Researcher: The target is an archaeal DNA integrity scanning protein, DisA, possibly just one domain of it. The site is a mostly helical surface mixing hydrophobic and charged side chains.

Target sequence: MSSNKKARLRIVVDEREKRSMVPDALKELGANVEYAVLDVGDYLVYGNCCIERKSVDDLINSIYDARLFIQVDEMLKHYSRSVVIVEGSSEDIEGMDKPNVLYSALASLAVEYRVPVVYTPSYLHTALAIVALAKHCSSKEDAYREPLLKRIRKSKDGLLREQQLSIIASLPGIGSRLASRLLERFGSPINIFNASTADLARVEGIGYAKARKIRYALDTSISSKFTRHNLLDDYTDATDVRNG

Starting minibinder: MSIEEILEILLKKAEKLGNRDLASKIKIYLYAYKSIEMNKGNDERTRKAIEKIQKVIPELKEELKKSS

Predicted starting complex, target first:
């Protein structure tokens, strides 16, 4: 029987967070803490989830210099899940100078960016929140999204379907939902690749413009002589929008 | 026209052009402005932050012009 030693929750911590007490608290809670220089965010948890920790004072300052929104925008570009933790004692919250600025910014995160905000009263509670978030981000769905690991054992057909979805989702303008619709309609990738522009355009969410982009990507031969294809056809393919 | 109205117009134009990077940049300043603007008559910090946002608007207009 293998040992009961399973992989601990892996939490990547930005180097600058070493100055806080949160990483030590994470270790005490049993997490495997790894340090790295992160481009954005303070903590990365398994499943492509990014966590930004803000004290109340830093949060207010980051609103006034727009840094909060810059950071959130970058987090959303790089990670499938992003969370902001606001850390402050009740005295910090009640003593703040401009609570209306704080709540207006938090409302923007919640409503306009759809980024959850979690309040914690101390660094110990922040560590607890991070561990809880890490557990939830390590769900089966997050494991499928983690490139570090292959997809978990799946039925033979389930693995094949995921491969087919990945292939079709590489087409221009095609996400996972449209890829699924294409596979449902046409049955297999080869049938999709052979479909006419008109047939592709009959699929909900695919118009003629998108269908033509798909056909161009599928029909065009790329050789060592890119430029010979590009004169007039490239105008059409690269952009239909003219600068007025 | 208010700063908010200007930024909203620029955002709509960037979205119409499909310029996601510029739209995201405009959103940053729009929501920063909306978070602080209710205090513009109340303190110098807010006025200075609004002035910095105002100074970005010509740059955003120029970026929009280049992408159109």
């Amino acid at each position: 029987m293998s040992s009961n030693k399973k992989a601990r929750l892996r939490i990547v911590v930005d180097e600058r967070e070493k100055r806080s007490m949160v990483p030590d608290a994470l270790k005490e809670l049993g997490a495997n803490v790894e340090y790295a220089v992160l481009d954005v965010g303070d903590y990365l948890v398994y499943g492509n989830c990014c966590i930004e920790r803000k004290s109340v004072d830093d949060l207010i300052n980051s609103i006034y210099d727009a840094r909060l929104f810059i950071q959130v925008d970058e987090m959303l570009k790089h990670y499938s899940r992003s969370v902001v933790i606001v850390e402050g004692s009740s005295e910090d919250i009640e003593g703040m100078d401009k609570p209306n600025v704080l709540y207006s910014a938090l409302a923007s995160l919640a409503v306009e960016y759809r980024v959850p905000v979690v309040y914690t009263p101390s660094y110990l509670h922040t560590a607890l929140a991070i561990v809880a978030l890490a557990k939830h981000c390590s769900s089966k769905e997050d494991a499928y999204r983690e490139p570090l690991l292959k997809r978990i054992r799946k039925s033979k057909d389930g693995l094949l379907r995921e491969q087919q979805l990945s292939i079709i989702a590489s087409l221009p303008g095609i996400g996972s939902r449209l890829a699924s619709r294409l596979l449902e309609r046409f049955g297999s990738p080869i049938n999709i690749f052979n479909a006419s522009t008109a047939d592709l355009a009959r699929v909900e969410g695919i118009g003629y413009a998108k269908a033509r982009k798909i056909r161009y990507a599928l029909d065009t031969s790329i050789s060592s002589k890119f430029t010979r294809h590009n004169l007039l056809d490239d105008y059409t393919d690269a952009t239909d929008v003219r600068n007025g | 026209m208010s700063i908010e109205e200007i930024l909203e117009i620029l955002l709509k134009k960037a979205e119409k052009l499909g310029n996601r990077d510029l739209a995201s940049k405009i959103k940053i300043y729009l929501y920063a402005y909306k978070s602080i603007e209710m205090n513009k008559g109340n303190d110098e910090r807010t006025r200075k932050a609004i002035e910095k946002i105002q100074k970005v608007i010509p740059e955003l207009k120029e970026e929009l012009k280049k992408s159109s």

How does the binder sit?

Modeller: Its second helix lies across the target's Phe69, Ile70 and Ala105, while the following loop and third helix reach the target's Lys98 and Tyr64. All structures and binding outcomes here are predictions from modelled interfaces, not measurements.

Researcher: What happens with the binder mutations S35D and S68G?

Modeller: Predicted affinity is far lower. Ser35, in the second helix, rests against the target's Ala105, whereas Ser68 is a free terminal residue. The candidate has no reliable pose, but burying a charge at that close contact could be costly.

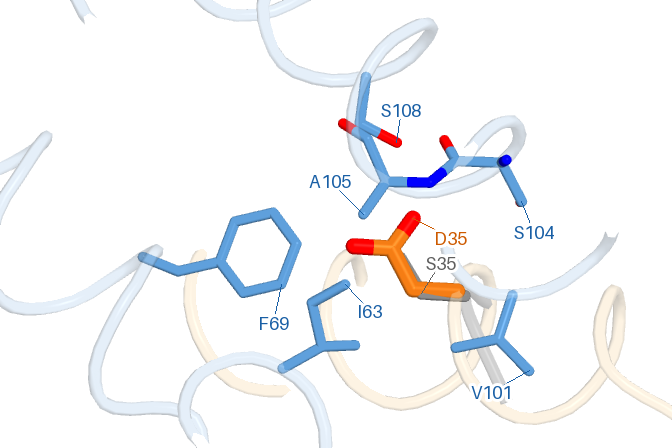
S35D laid onto the earlier pose near the target's Ser104 and Ala105, with the old side chain gray, the new one orange and target residues blue. Throughout, dashed lines are the polar contacts of just the one model drawn; a bond that most other predictions lack is treated as absent in the text.

Researcher: What about I26T and R45Q?

Modeller: This candidate comes out ahead in the prediction and becomes the baseline. Position 26 stays off the interface. In the third helix, Gln45 keeps arginine's hydrogen bond to the target's Asn61 and its packing on Tyr64, and adds a bond to Lys98. A neutral amide may suit that lysine better than another positive charge, although contacts also shift along the second helix and neither mutation is isolated.

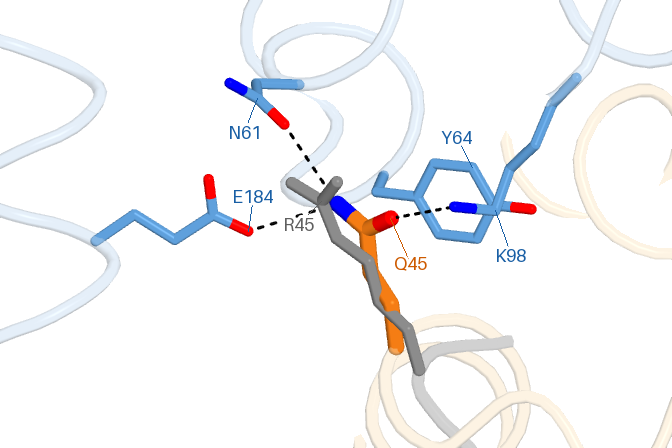
R45Q beside the target's Asn61, Tyr64 and Lys98, with the old binder laid onto the new pose.

Researcher: And S24R with I28M, both in the second helix?

Modeller: The pair ranks much lower. Arg24 replaces serine's hydrogen bond to the target's Asp73 with a salt bridge, but brings its charge close to the target's Lys77. Met28 covers the same Phe69, Ile70 and Asp73 patch as isoleucine. Repulsion or a looser fit could be responsible.

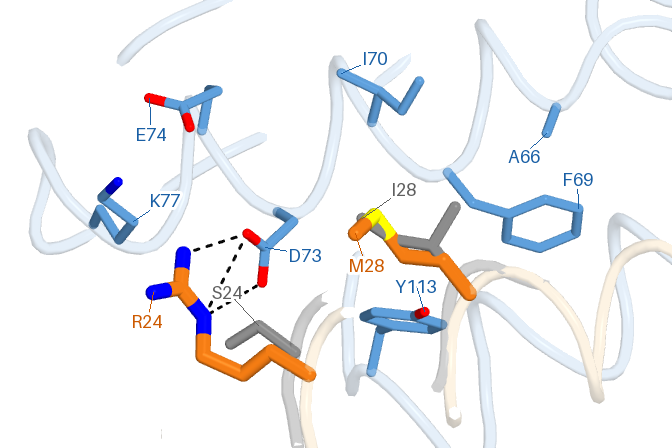
S24R and I28M near the target's Phe69, Ile70, Asp73 and Lys77.

Researcher: How do S24M and S35G fare?

Modeller: They are computed to be strongly unfavorable, with no dependable pose. Neither replacement can make the side-chain hydrogen bonds of the baseline serines, Ser24 to the target's Asp73 and Ser35 to its Ala105 backbone. Glycine may also weaken the helix.

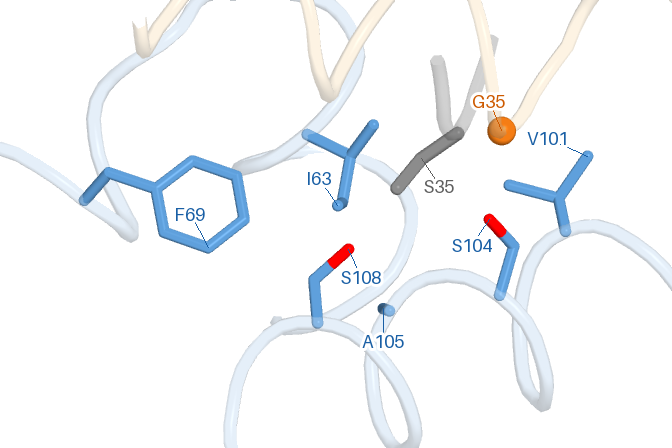
S35G near the target's Ser104 and Ala105.

Researcher: Take I28R with Q45I.

Modeller: That combination falls far behind in the prediction. Arg28 gains a salt bridge to the target's Asp73, but lays a charged side chain over hydrophobic Phe69 and Ile70, probably a poor trade. Ile45 still packs against the target's Tyr64 but cannot hydrogen-bond to Asn61 or Lys98.

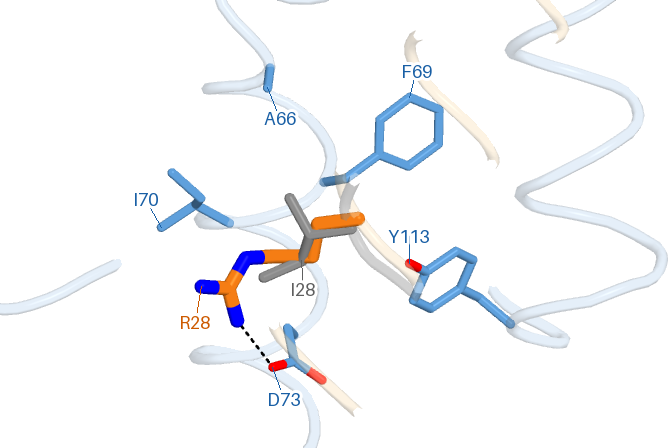
I28R against the target's Phe69, Ile70 and Asp73.

Researcher: What comes of Y31L and D43E?

Modeller: Predicted affinity is much lower, and the binder's placement is uncertain. In the baseline, Tyr31 lies against the target's Phe69, Ser108 and Glu112, hydrogen-bonding to the glutamate. Leucine has neither its ring nor its hydroxyl. Glu43 keeps the loop's negative charge, though extra length might disturb the salt bridge to the target's Lys98.

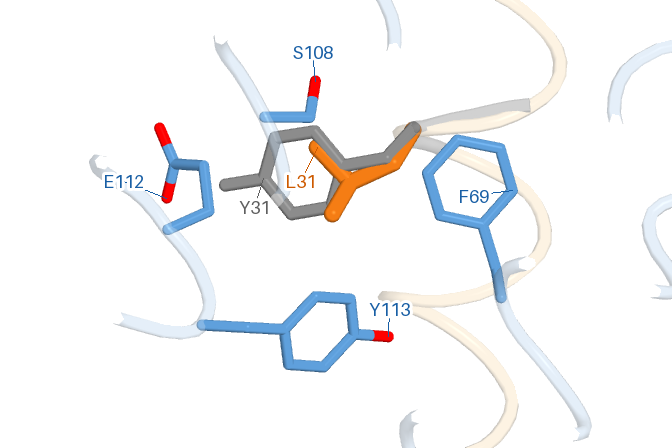
Y31L near the target's Phe69, Ser108, Glu112 and Tyr113.

Researcher: And K27Y with K34Y?

Modeller: This candidate ranks far lower. Both lysines are in the second helix, Lys27 leaning on the target's Tyr113 and Lys34 just brushing Ser104. Rigid rings may fit these edges poorly, but without a trustworthy pose the cause is unclear.

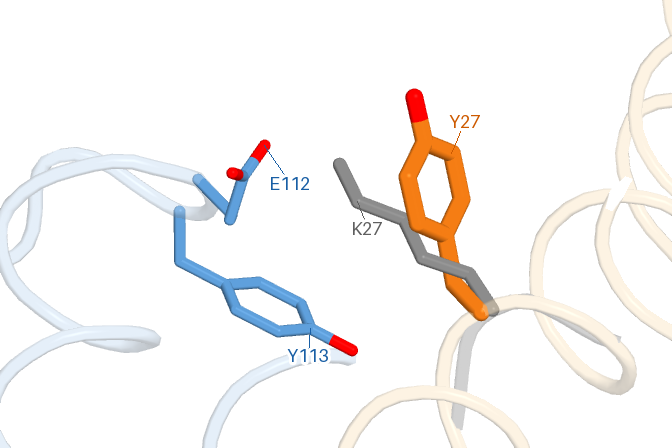
K27Y laid onto the earlier pose beside the target's Glu112 and Tyr113.

Researcher: What do M38A and N39G do?

Modeller: Predicted affinity is higher, so both carry into the new baseline. At the end of the second helix, Ala38 keeps methionine's contact with the target's Asn100 but gives up Val101. Gly39 only grazes the target's Lys98, where asparagine packs. The binder's Gln45 and Thr46 also lose their hydrogen bonds to the target, so the contacts don't explain the gain. Smaller residues may let the helix end settle more comfortably.

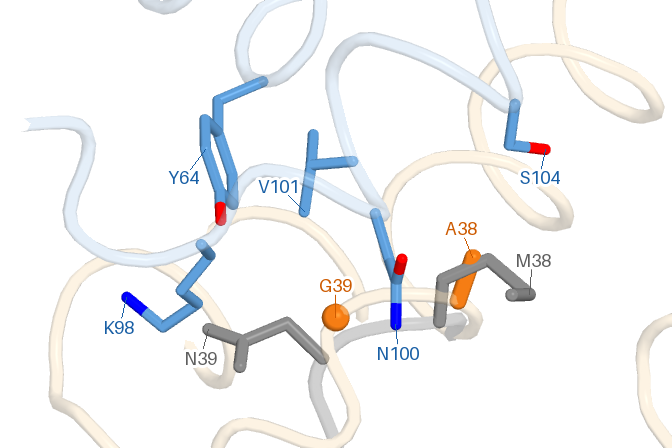
M38A and N39G near the target's Lys98, Asn100 and Val101.

Researcher: How about R20D and S67A?

Modeller: The predicted ranking is essentially unchanged, and the baseline stays. These positions, in the second and third helices, make no lasting target contact before or after, which may be why even a charge reversal is tolerated.

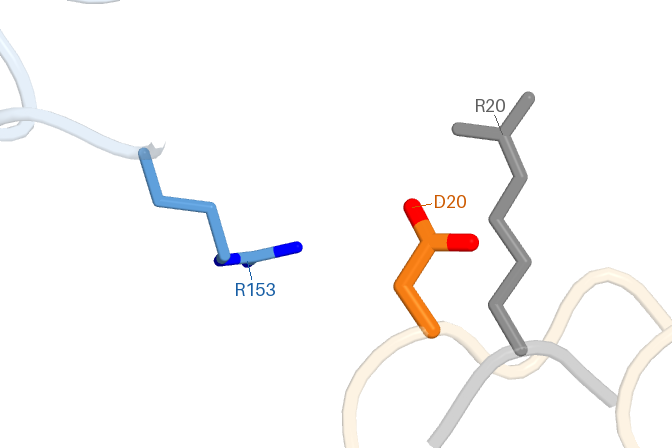
R20D with the target's Arg153.

Researcher: And K27R with A38G?

Modeller: Together they are computed to be highly unfavorable. Arg27 packs against the target's Tyr113, which lysine only skims in this baseline, while Gly38 loses most of alanine's contact with the target's Asn100. Removing the methyl group may cost both packing and helix stability, though arginine could share the blame.

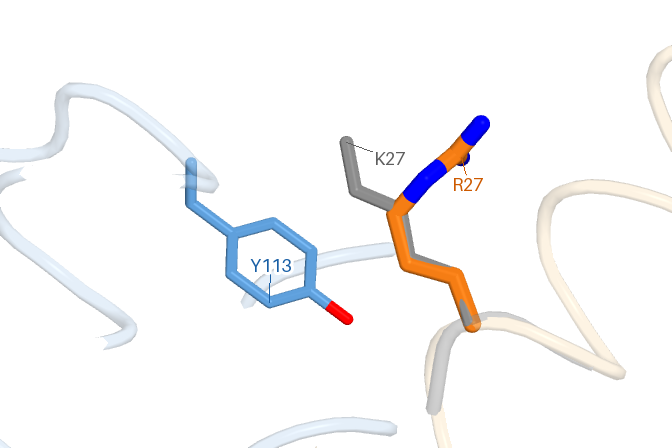
K27R beside the target's Tyr113, with the old binder laid onto the new pose.

Researcher: What about K16F and S35R?

Modeller: The prediction puts them far behind, with no credible pose. Lys16, in the first helix, is off the interface. Ser35 fits against the target's Ser104 and Ala105 and bonds to the backbone there. With aspartate, glycine and arginine all appearing in poorly ranked pairs, I infer that this spot prefers a small hydroxyl side chain.

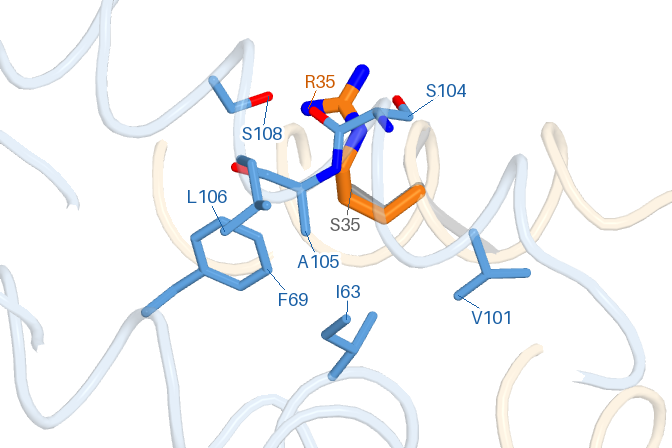
S35R laid onto the earlier pose near the target's Val101, Ser104, Ala105 and Ser108.

Researcher: How does K34I with D43W compare?

Modeller: It ranks much lower. Ile34, like lysine, hardly reaches the target's Ser104. Trp43 packs against the target's Lys98 but gives up aspartate's salt bridge, suggesting that bulk is a poor substitute for that charge pairing.

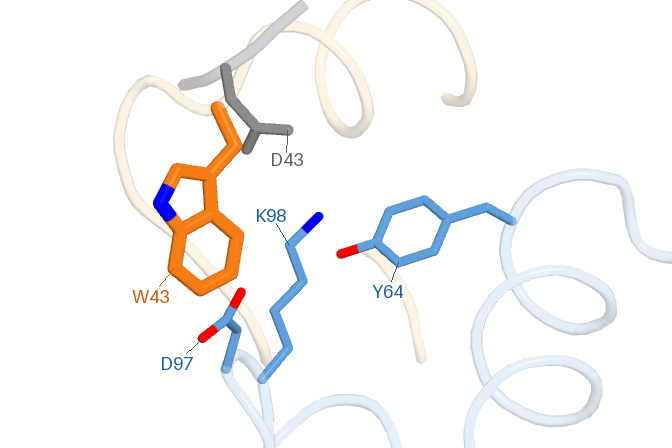
D43W near the target's Tyr64, Asp97 and Lys98.

Researcher: And D21E with S24A?

Modeller: Predicted affinity is about level, leaving the baseline in place. Early in the second helix, Glu21 loses aspartate's faint contact with the target's Lys77, and Ala24 drops the hydrogen bond to Asp73. That bond therefore looks dispensable, and small size may matter more at position 24.

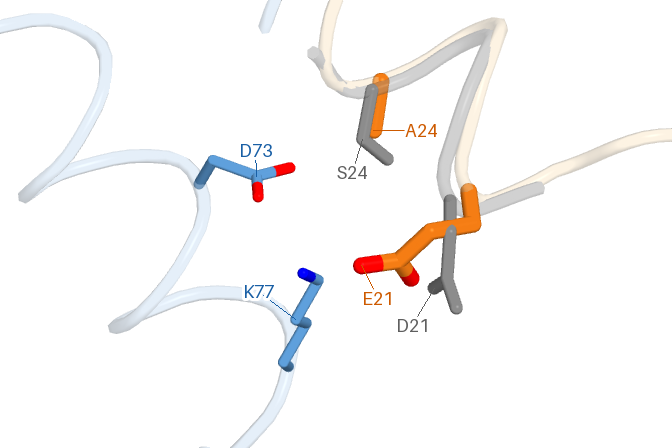
S24A and D21E near the target's Asp73 and Lys77.

Researcher: What happens with A38R and G41A?

Modeller: The candidate comes out behind in the prediction. Arg38 reaches the target's Ser104 as well as Asn100, Ala41 brushes Lys98 as glycine does, and the binder's Gln45 regains its hydrogen bonds. The added contacts don't account for the decline. Arginine may crowd the helix end, or the loop may need glycine's flexibility.

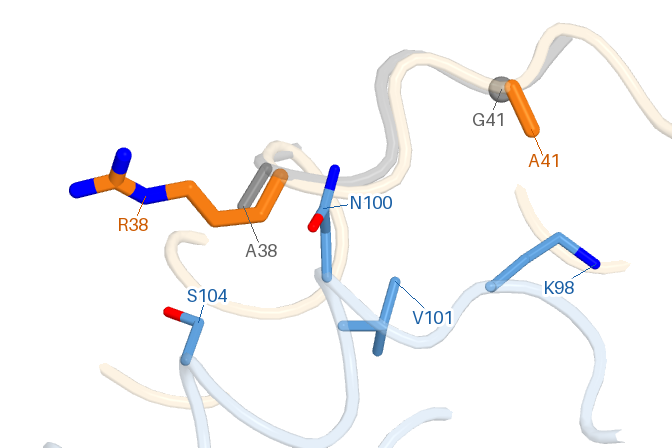
A38R and G41A near the target's Lys98, Asn100 and Ser104, with the old binder laid onto the new pose.

Researcher: Take I9D and K55R.

Modeller: They are computed to be roughly neutral, and neither is kept. These positions, in the first and third helices, have no stable contact with the target in either design.

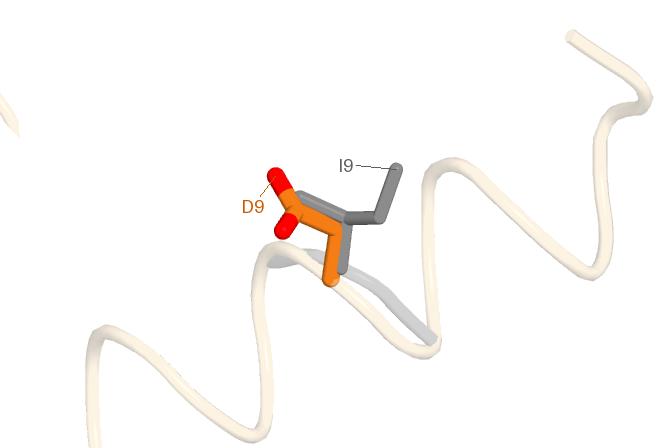
I9D, with no target residue close enough to draw.

Researcher: And Y31H with D43Q?

Modeller: Predicted affinity is far lower. His31 touches the same target residues as tyrosine, but its hydrogen bond goes to Ser108 instead of Glu112, perhaps because it is shorter. Neutral Gln43 loses the salt bridge to the target's Lys98 and makes no steady contact. Either loss could matter.

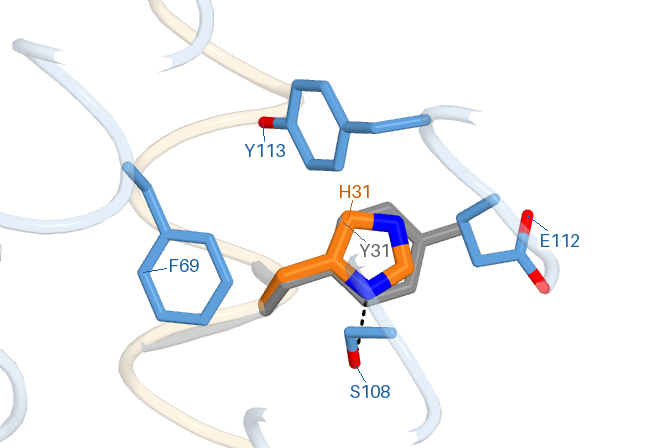
Y31H against the target's Phe69, Ser108, Glu112 and Tyr113.

Researcher: Which design is best overall?

Modeller: The one carrying I26T, M38A, N39G and R45Q, which ranks far above the start and has a confidently predicted interface.

Its sequence: MSIEEILEILLKKAEKLGNRDLASKTKIYLYAYKSIEAGKGNDEQTRKAIEKIQKVIPELKEELKKSS

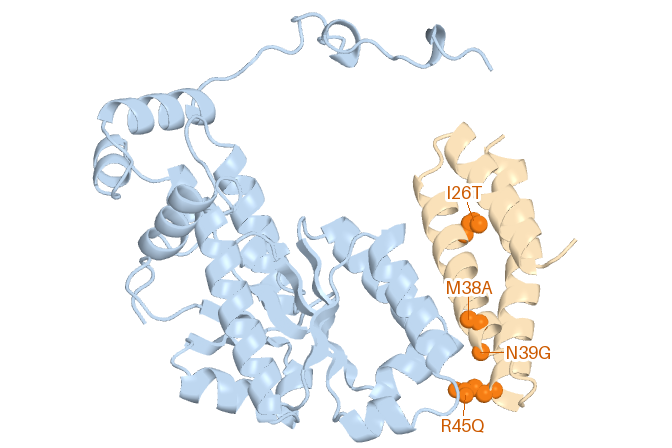
The whole final complex, with the target pale blue, the binder pale orange and side chains that differ from the start as orange spheres.

Researcher: What does this target want from a binder?

Modeller: The predictions favor a hydrophobic face, with the binder's Ile28, Tyr29 and Ala32 covering the target's Ala66, Phe69 and Ile70, and the binder's Ile36, Gln45 and Ala49 against Tyr64. They also favor Tyr31 reaching the target's Glu112, a small Ser35 bonding to its Ala105 backbone, and Asp43 pairing with its Lys98. Small residues suit binder positions 24, 38 and 39, with alanine preferred to glycine at 38.

The predictions argue against charge at binder positions 28 and 35, bulk at 24 and 38, and replacing Tyr31 or Asp43. Since every mutation comes paired with another, these preferences for individual positions remain inferences.